Q: The target is bacterial pantothenate synthetase, with this sequence: MKIIKTKAEMRAWSLSERSIGHTIAFVPTMGYLHDGHLALVRAAKADQGSVAVSIYVNPTQFGPQEDFSSYPRDLARDAALLEKEGVDVLFTPETLYDKEDCVMVDPGPMQNALCGRFRPNHFRGVATVVLKLFNLVVPHSAFFGQKDAQQVAILKKMIADFDLPVRLRVVPIIREADGLALSSRNIYLSSEERRKAPSLYQALCHIRRTVEAGETDAVSVLNAARSQILADIDYLEAVEGGTLQPASVLQAGVLIAGAIRLGRTRLIDNMLLS

The starting minibinder has this sequence: MSIYEYQKEYKEKLLKAKSFEEFYKIAKEFEEIARKEFPKQLPLVKVFLEEMGKNRYPEKTPEELKF

The predicted pose of the binder on its target:
Amino acid sequence: MKIIKTKAEMRAWSLSERSIGHTIAFVPTMGYLHDGHLALVRAAKADQGSVAVSIYVNPTQFGPQEDFSSYPRDLARDAALLEKEGVDVLFTPETLYDKEDCVMVDPGPMQNALCGRFRPNHFRGVATVVLKLFNLVVPHSAFFGQKDAQQVAILKKMIADFDLPVRLRVVPIIREADGLALSSRNIYLSSEERRKAPSLYQALCHIRRTVEAGETDAVSVLNAARSQILADIDYLEAVEGGTLQPASVLQAGVLIAGAIRLGRTRLIDNMLLS
Amino acid sequence: MSIYEYQKEYKEKLLKAKSFEEFYKIAKEFEEIARKEFPKQLPLVKVFLEEMGKNRYPEKTPEELKF
Repeated sequence: MKIIKTKAEMRAWSLSERSIGHTIAFVPTMGYLHDGHLALVRAAKADQGSVAVSIYVNPTQFGPQEDFSSYPRDLARDAALLEKEGVDVLFTPETLYDKEDCVMVDPGPMQNALCGRFRPNHFRGVATVVLKLFNLVVPHSAFFGQKDAQQVAILKKMIADFDLPVRLRVVPIIREADGLALSSRNIYLSSEERRKAPSLYQALCHIRRTVEAGETDAVSVLNAARSQILADIDYLEAVEGGTLQPASVLQAGVLIAGAIRLGRTRLIDNMLLS
Repeated sequence: MSIYEYQKEYKEKLLKAKSFEEFYKIAKEFEEIARKEFPKQLPLVKVFLEEMGKNRYPEKTPEELKF
């Protein structure tokens, strides 16, 4: 596996691969890899081309009271995992921004839905760093997890609106045995908080069963499910999967998304109705 | 044999399959190896197999590609 640390070297590698007809499958990450990230790598490895992974903790998507400085980092461990998976390139830039950088991607109204109401400028930071990475890695395809459903919707919109020649691939949520969605932030949970954390997934499962039983009113179904969540609820909402506009009827294509707080830790989960 | 060596071997077999029926059989073999010998890896193996199927047989539904 080649480790690349500079923007110029990353772009040179990508253009060289493309010049010999190789496709590039790309998995952008913030590191501290778990099975959720490795699922993205496995999906990328199903392609016959080269696989590139990036590790970069993007400061522009963290708020002033968020966990940027404490975000878990272990590059040696992550590199060893990716070597075993047969990744071709690991891109680990020390920075993607300098002090004079001032242009950003504005994802528009979609950034104000769901998590974006509680994380101002977060999705502006996400859209900007992903566009920069696409211009450096020059991928044919990029892989993202359904766990970050708002991010997926925004990035799909960015690709469409800017006519980016990148195919976005979405991989299902990987979960612990009790249903807790894998996240690098799960390490912040105390033993008590960890016992309560799966209650969000349990509420999502209850909603799905209620809809399968014929209940379609979003307000009543979601209100009933809130009592199962053993945490402070930032939101529990039903939205159209492609636009993130509120949905009043629970049916196929509706995304049920939730965000909770357990102490200092914020957890998200979702379920797309089928 | 490691899960990574199995995945490399089965990727080659899946690419050489001459029909969806042969592909499906080979995919089920790898799933069973993962289930029995690498149970913690099974979710990742399923992602790999589904993606191989989407790439090779894009006309198939997600239900048809579940192994």

A: All structures and effects on binding here come from prediction, not from laboratory measurement.

Q: Good or bad for binding: arginine in place of the binder's Gln7, with phenylalanine in place of its Glu51?

A: Very bad, by the prediction. In the starting design, Gln7 on the first helix hydrogen-bonds to the target's Arg42. Glu51, on the third helix, rests against the target's Ala43 and forms a salt bridge with its Arg169. The variant has no reliable pose, so its contacts are unknown and the blame cannot be divided. The starting design remains the current lead.

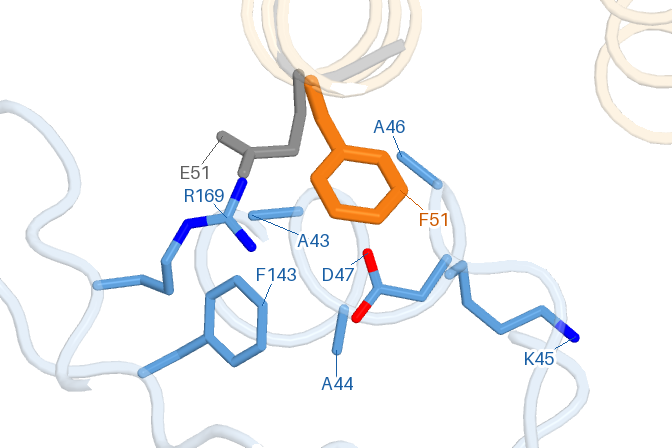
Phenylalanine in place of Glu51, overlaid on the earlier pose near the target's Ala43, Phe143 and Arg169, with the old side chain gray, the new one orange and target residues blue. The close-ups each come from a single predicted structure, whose polar contacts are dashed; the description keeps to bonds found in a majority of the models.

Q: If a design with glutamate in place of the binder's Gln41 were built, would it beat the current lead?

A: Most likely, yes: it is predicted to bind better. Gln41, on the third helix, hydrogen-bonds to the target's Arg42, and glutamate turns that contact into a salt bridge. The side chain is nearly the same shape, so it probably adds charge attraction without needing more room. This design becomes the current lead.

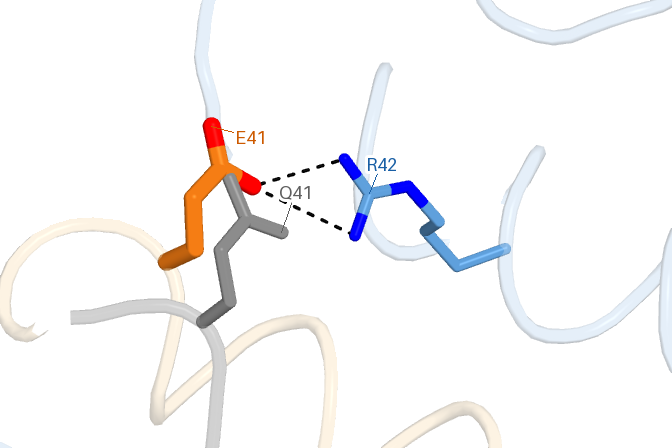
Glutamate in place of Gln41, beside the target's Arg42.

Q: With methionine in place of Gln7 and glutamate in place of Val47, how well does the binder bind?

A: Probably far less well than before, and the model cannot place it with confidence. Methionine lacks the amide that Gln7 offers the target's Arg42. The binder's Val47, on the third helix, sits against the target's Ala39, Ala43 and Val171, a nonpolar patch where burying a charge should be costly. Either edit could be responsible, and neither is kept.

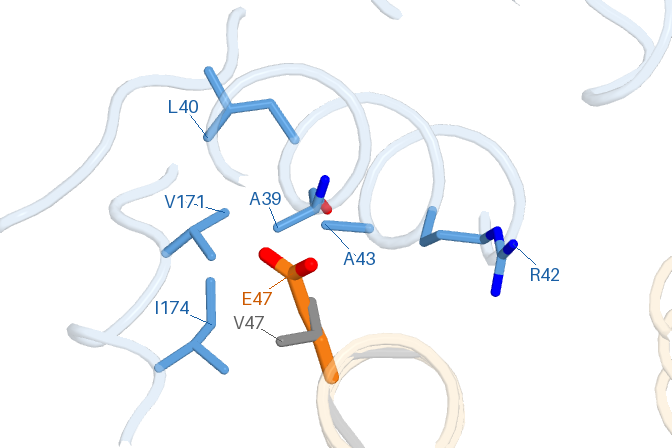
Glutamate in place of Val47, overlaid on the earlier pose near the target's Ala39, Ala43 and Val171.

Q: Is the binder worse than the current lead with only arginine in place of Gln7?

A: Yes, it is predicted to bind far worse. A neutral hydrogen-bond partner for the target's Arg42 gives way to a longer, positive side chain, and no dependable pose emerges. Repulsion between the arginines is a plausible cause. This edit could have sunk the first design unaided, which leaves phenylalanine at position 51 unjudged. Gln7 stays.

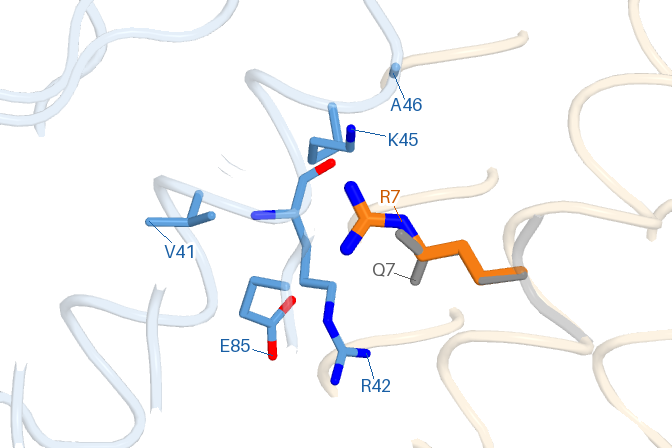
Arginine in place of Gln7, overlaid on the earlier pose near the target's Arg42, Lys45 and Glu85.

Q: With histidine in place of Tyr4 and tryptophan in place of Phe48, does the binder become less sticky toward the target?

A: Yes, much less sticky in the model, with no settled pose. In the current lead, Tyr4 on the first helix lies against the target's Lys84 and Glu85, while Phe48 on the third covers its Lys45 and Ala46. Histidine is smaller than tyrosine and tryptophan bulkier than phenylalanine, so one might leave a gap or the other crowd the surface. The pair is dropped without showing which matters.

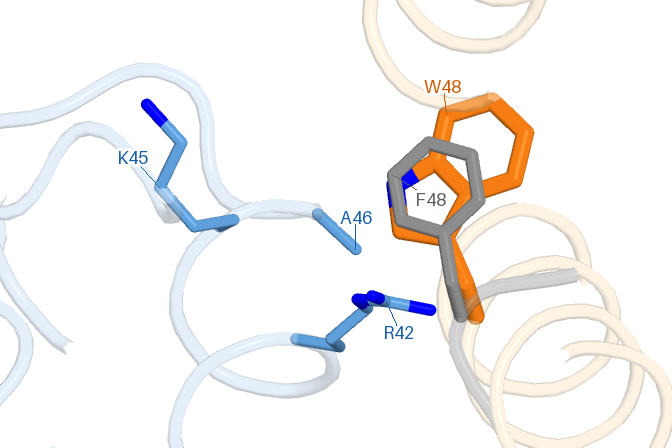
Tryptophan in place of Phe48, near the target's Arg42, Lys45 and Ala46.

Q: Is it good or bad for binding to put threonine in place of the binder's Ala34 and valine in place of its Thr61?

A: Good, according to the prediction. Position 34 is on the second helix and position 61 in a loop, and neither touches the target steadily before or after. The contacts do not explain the gain, and neither edit can be credited alone. Both pass into the current lead.

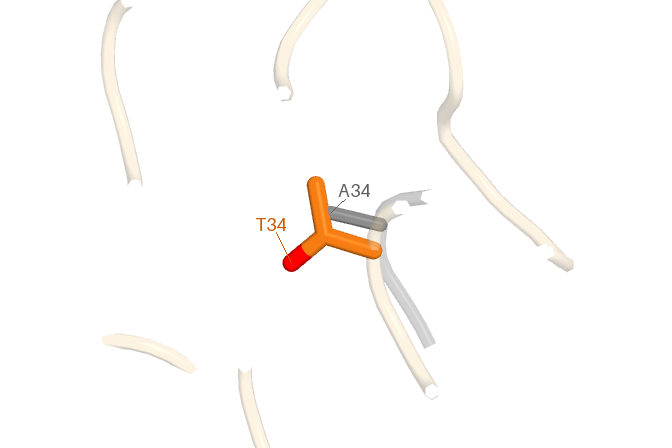
Threonine in place of Ala34, with no target residue close enough to be drawn.

Q: Suppose this current lead takes arginine in place of Gln7 and phenylalanine in place of Glu51. Would the result bind the target better?

A: Probably not; it is predicted to fall far short. Here the binder's Glu51 touches the target's Ala43, Ala46 and Phe143 and keeps its salt bridge with Arg169, while Gln7 still bonds to the target's Arg42. The variant cannot be positioned reliably. Since arginine at position 7 is damaging alone, this says little about the phenylalanine. Neither edit is adopted.

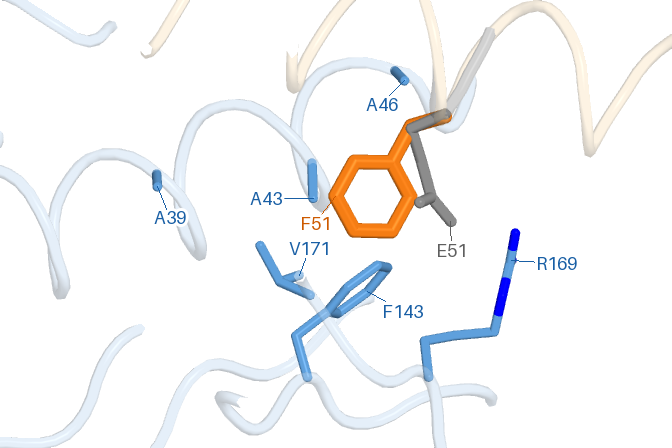
Phenylalanine in place of Glu51, overlaid on the earlier pose near the target's Ala43, Ala46, Phe143 and Arg169.

Q: How well does the binder bind after histidine in place of Lys11 and isoleucine in place of Met52?

A: Much less well, the model suggests, and its pose is uncertain. The binder's Lys11 reaches from the first helix to hydrogen-bond with the backbone of the target's Lys45 and Asp47. Its Met52, on the third helix, leans on the target's Ala46. Histidine may be too short for that reach, and branched isoleucine may fit less easily than flexible methionine. Their effects cannot be separated, and both are discarded.

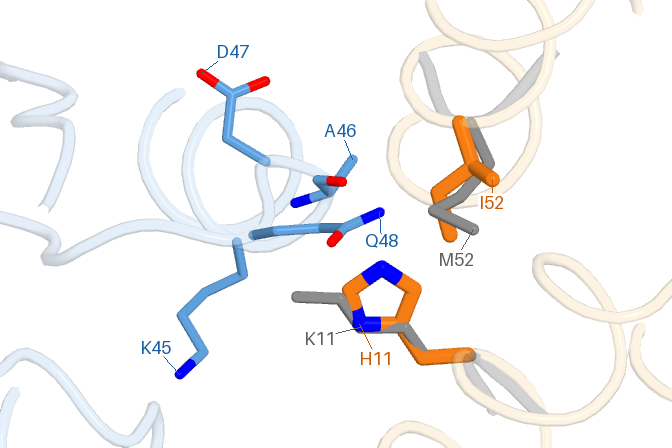
Histidine in place of Lys11 and isoleucine in place of Met52, overlaid on the earlier pose near the target's Lys45, Ala46 and Asp47.

Q: Now that the binder carries Thr34 and Val61, does arginine in place of Gln7, by itself, make it worse than the current lead?

A: Yes, predicted binding is again far worse, with no trustworthy pose. The edits elsewhere do not make up for replacing the glutamine that bonds to the target's Arg42. Every design lacking Gln7 has fared badly, which suggests that its size and neutral amide suit this spot. The current lead is unchanged.

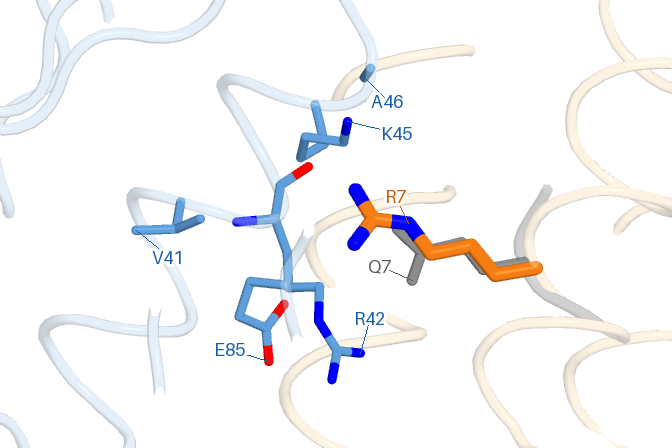
Arginine in place of Gln7, overlaid on the earlier pose beside the target's Arg42, Lys45 and Ala46.

Q: Does glutamate in place of Pro43, with valine in place of Leu44, make the binder less sticky?

A: Yes, far less sticky as modelled. Both positions are on the binder's third helix. Pro43 only grazes the target's Ile174, and glutamate makes fuller contact with it. However, Leu44 spans the target's Asp35, Leu38, Ala39 and Arg42, whereas the shorter valine reaches only Ala39 and Arg42. The binder's Glu51 also loses touch with the target's Ala46 and Phe143. Thinner packing may explain the drop, though neither edit is isolated. Both are left behind.

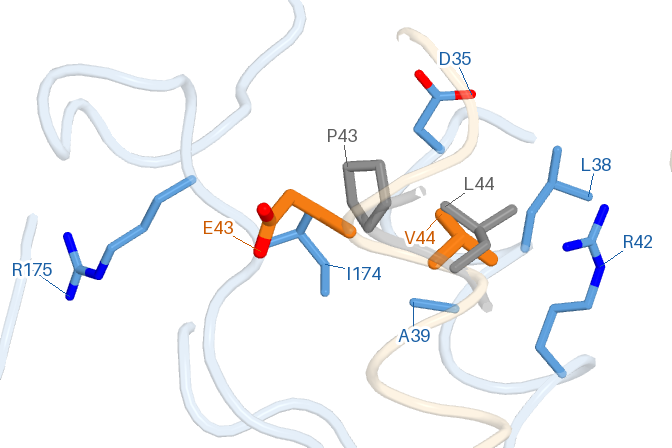
Valine in place of Leu44 and glutamate in place of Pro43, near the target's Asp35, Leu38, Ala39, Arg42 and Ile174.

Q: Good or bad for binding: tryptophan in place of the binder's Glu50, with phenylalanine in place of its Glu51?

A: Good, the model predicts. On the third helix, Glu50 hardly meets the target's Pro172, while tryptophan settles against it, as aromatic rings often do with proline. Phe51 gives up the salt bridge and the contact with the target's Ala46, but packs against its Ala43, Phe143, Arg169 and Val171. Toward the binder's tail, Glu64 gains a salt bridge with the target's Arg208, and Phe67 gains contact with the target's Ile174.

Covering this largely nonpolar surface seems to outweigh the lost charge pair, although the credit belongs to the edits jointly. The earlier losses with Phe51 probably reflect the accompanying Arg7. This design is now the current lead.

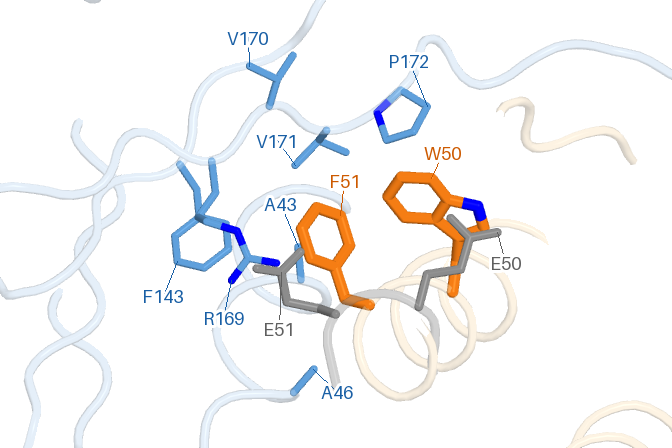
Phenylalanine in place of Glu51 and tryptophan in place of Glu50, near the target's Phe143, Arg169, Val171 and Pro172.

Q: Would a binder with tyrosine in place of Phe51 and threonine in place of Asn55 beat the current lead?

A: Probably not; the prediction puts it far behind. Tyr51 keeps the target's Ala43, Phe143 and Arg169 but loses Val171. Asn55, further along the same helix, hydrogen-bonds to the target's Asp47, Arg169 and the backbone of Ala46, while threonine merely brushes Arg169. The binder's Phe67 also comes away from the target's Ile174. The lost hydrogen bonds, the added hydroxyl on the ring, or both could account for this. Neither edit is retained.

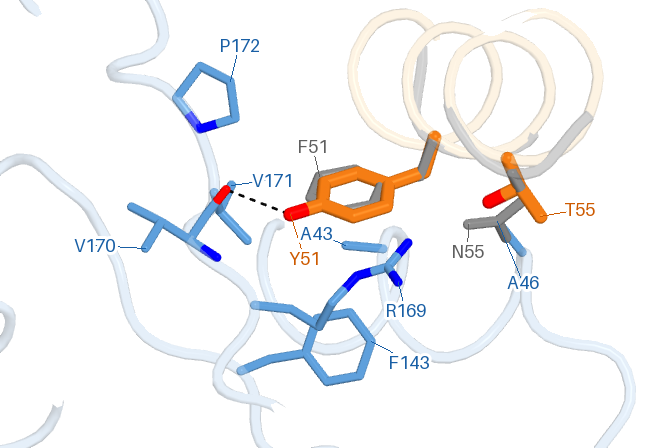
Tyrosine in place of Phe51 and threonine in place of Asn55, near the target's Ala46, Phe143, Arg169 and Val171.

Q: After tryptophan in place of Phe51, how well does the binder bind?

A: Far less well than before, as computed. Tryptophan still touches the target's Ala43, Arg169 and Val171, but no longer its Phe143. Tyrosine also misses part of what phenylalanine covers, so the site appears to suit a plain, compact ring better than a larger one. Phe51 stays.

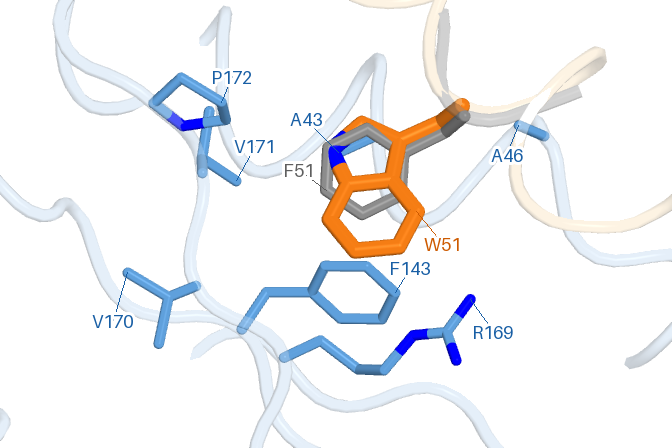
Tryptophan in place of Phe51, near the target's Ala43, Phe143, Arg169 and Val171.

Q: With glycine in place of Val45 and arginine in place of Glu64, is the binder worse than the current lead?

A: Yes, it is expected to bind far worse, and no convincing pose is found. The binder's Val45 scarcely touches the target's Arg42, but glycine could loosen the third helix, which carries much of the interface. In the binder's loop, arginine puts a positive charge where Glu64 pairs with the target's Arg208. Either could do harm, and both are set aside.

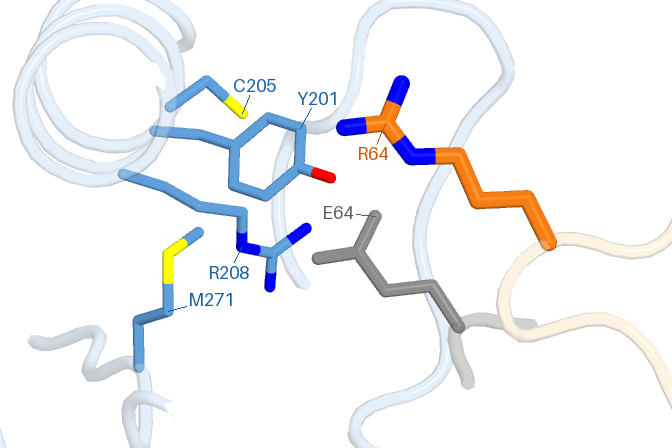
Arginine in place of Glu64, overlaid on the earlier pose near the target's Tyr201, Cys205 and Arg208.

Q: Which design is best overall?

A: It is the one that adds Thr34, Glu41, Trp50, Phe51 and Val61 to the starting binder. It is predicted to bind far better than the start, with a confidently modelled interface. Its sequence is: MSIYEYQKEYKEKLLKAKSFEEFYKIAKEFEEITRKEFPKELPLVKVFLWFMGKNRYPEKVPEELKF

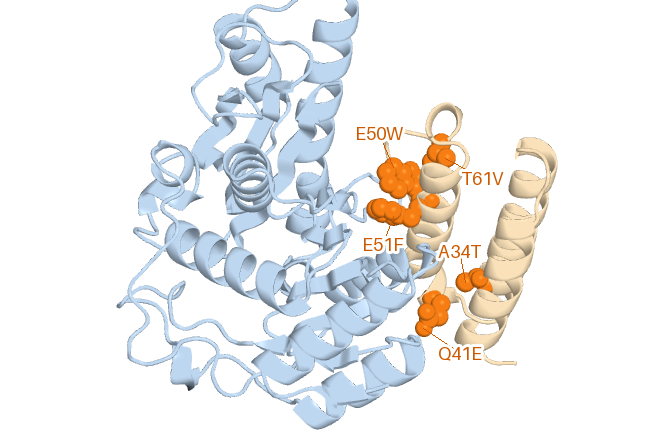
The whole final complex, with the target pale blue, the binder pale orange and the side chains that differ from the start as orange spheres.

Q: What does this target want from a binder?

A: The predictions favor a nonpolar face on the binder's third helix. Leu44, Val47, Phe48 and Met52 cover the target's helix from Leu38 to Ala46, Phe51 fits against the target's Phe143 and Val171, and Trp50 meets its Pro172. From the first helix, the binder's Tyr4 rests on the target's Lys84 and Glu85, and from the tail, its Phe67 rests on the target's Ile174 and Arg175.

Around that face, the predictions favor matched polar partners: Gln7 and a negative Glu41 for the target's Arg42, Lys11 for the backbone of its Lys45 and Asp47, Asn55 for its Asp47 and Arg169, and Glu64 for its Arg208.

The clearest things to avoid, each predicted to hurt alone, are arginine at binder position 7 and tryptophan at 51. Shortening Leu44 or Asn55, charging position 47, putting glycine at 45 and reversing the charge at 64 also look unfavorable, though each is seen only alongside another edit.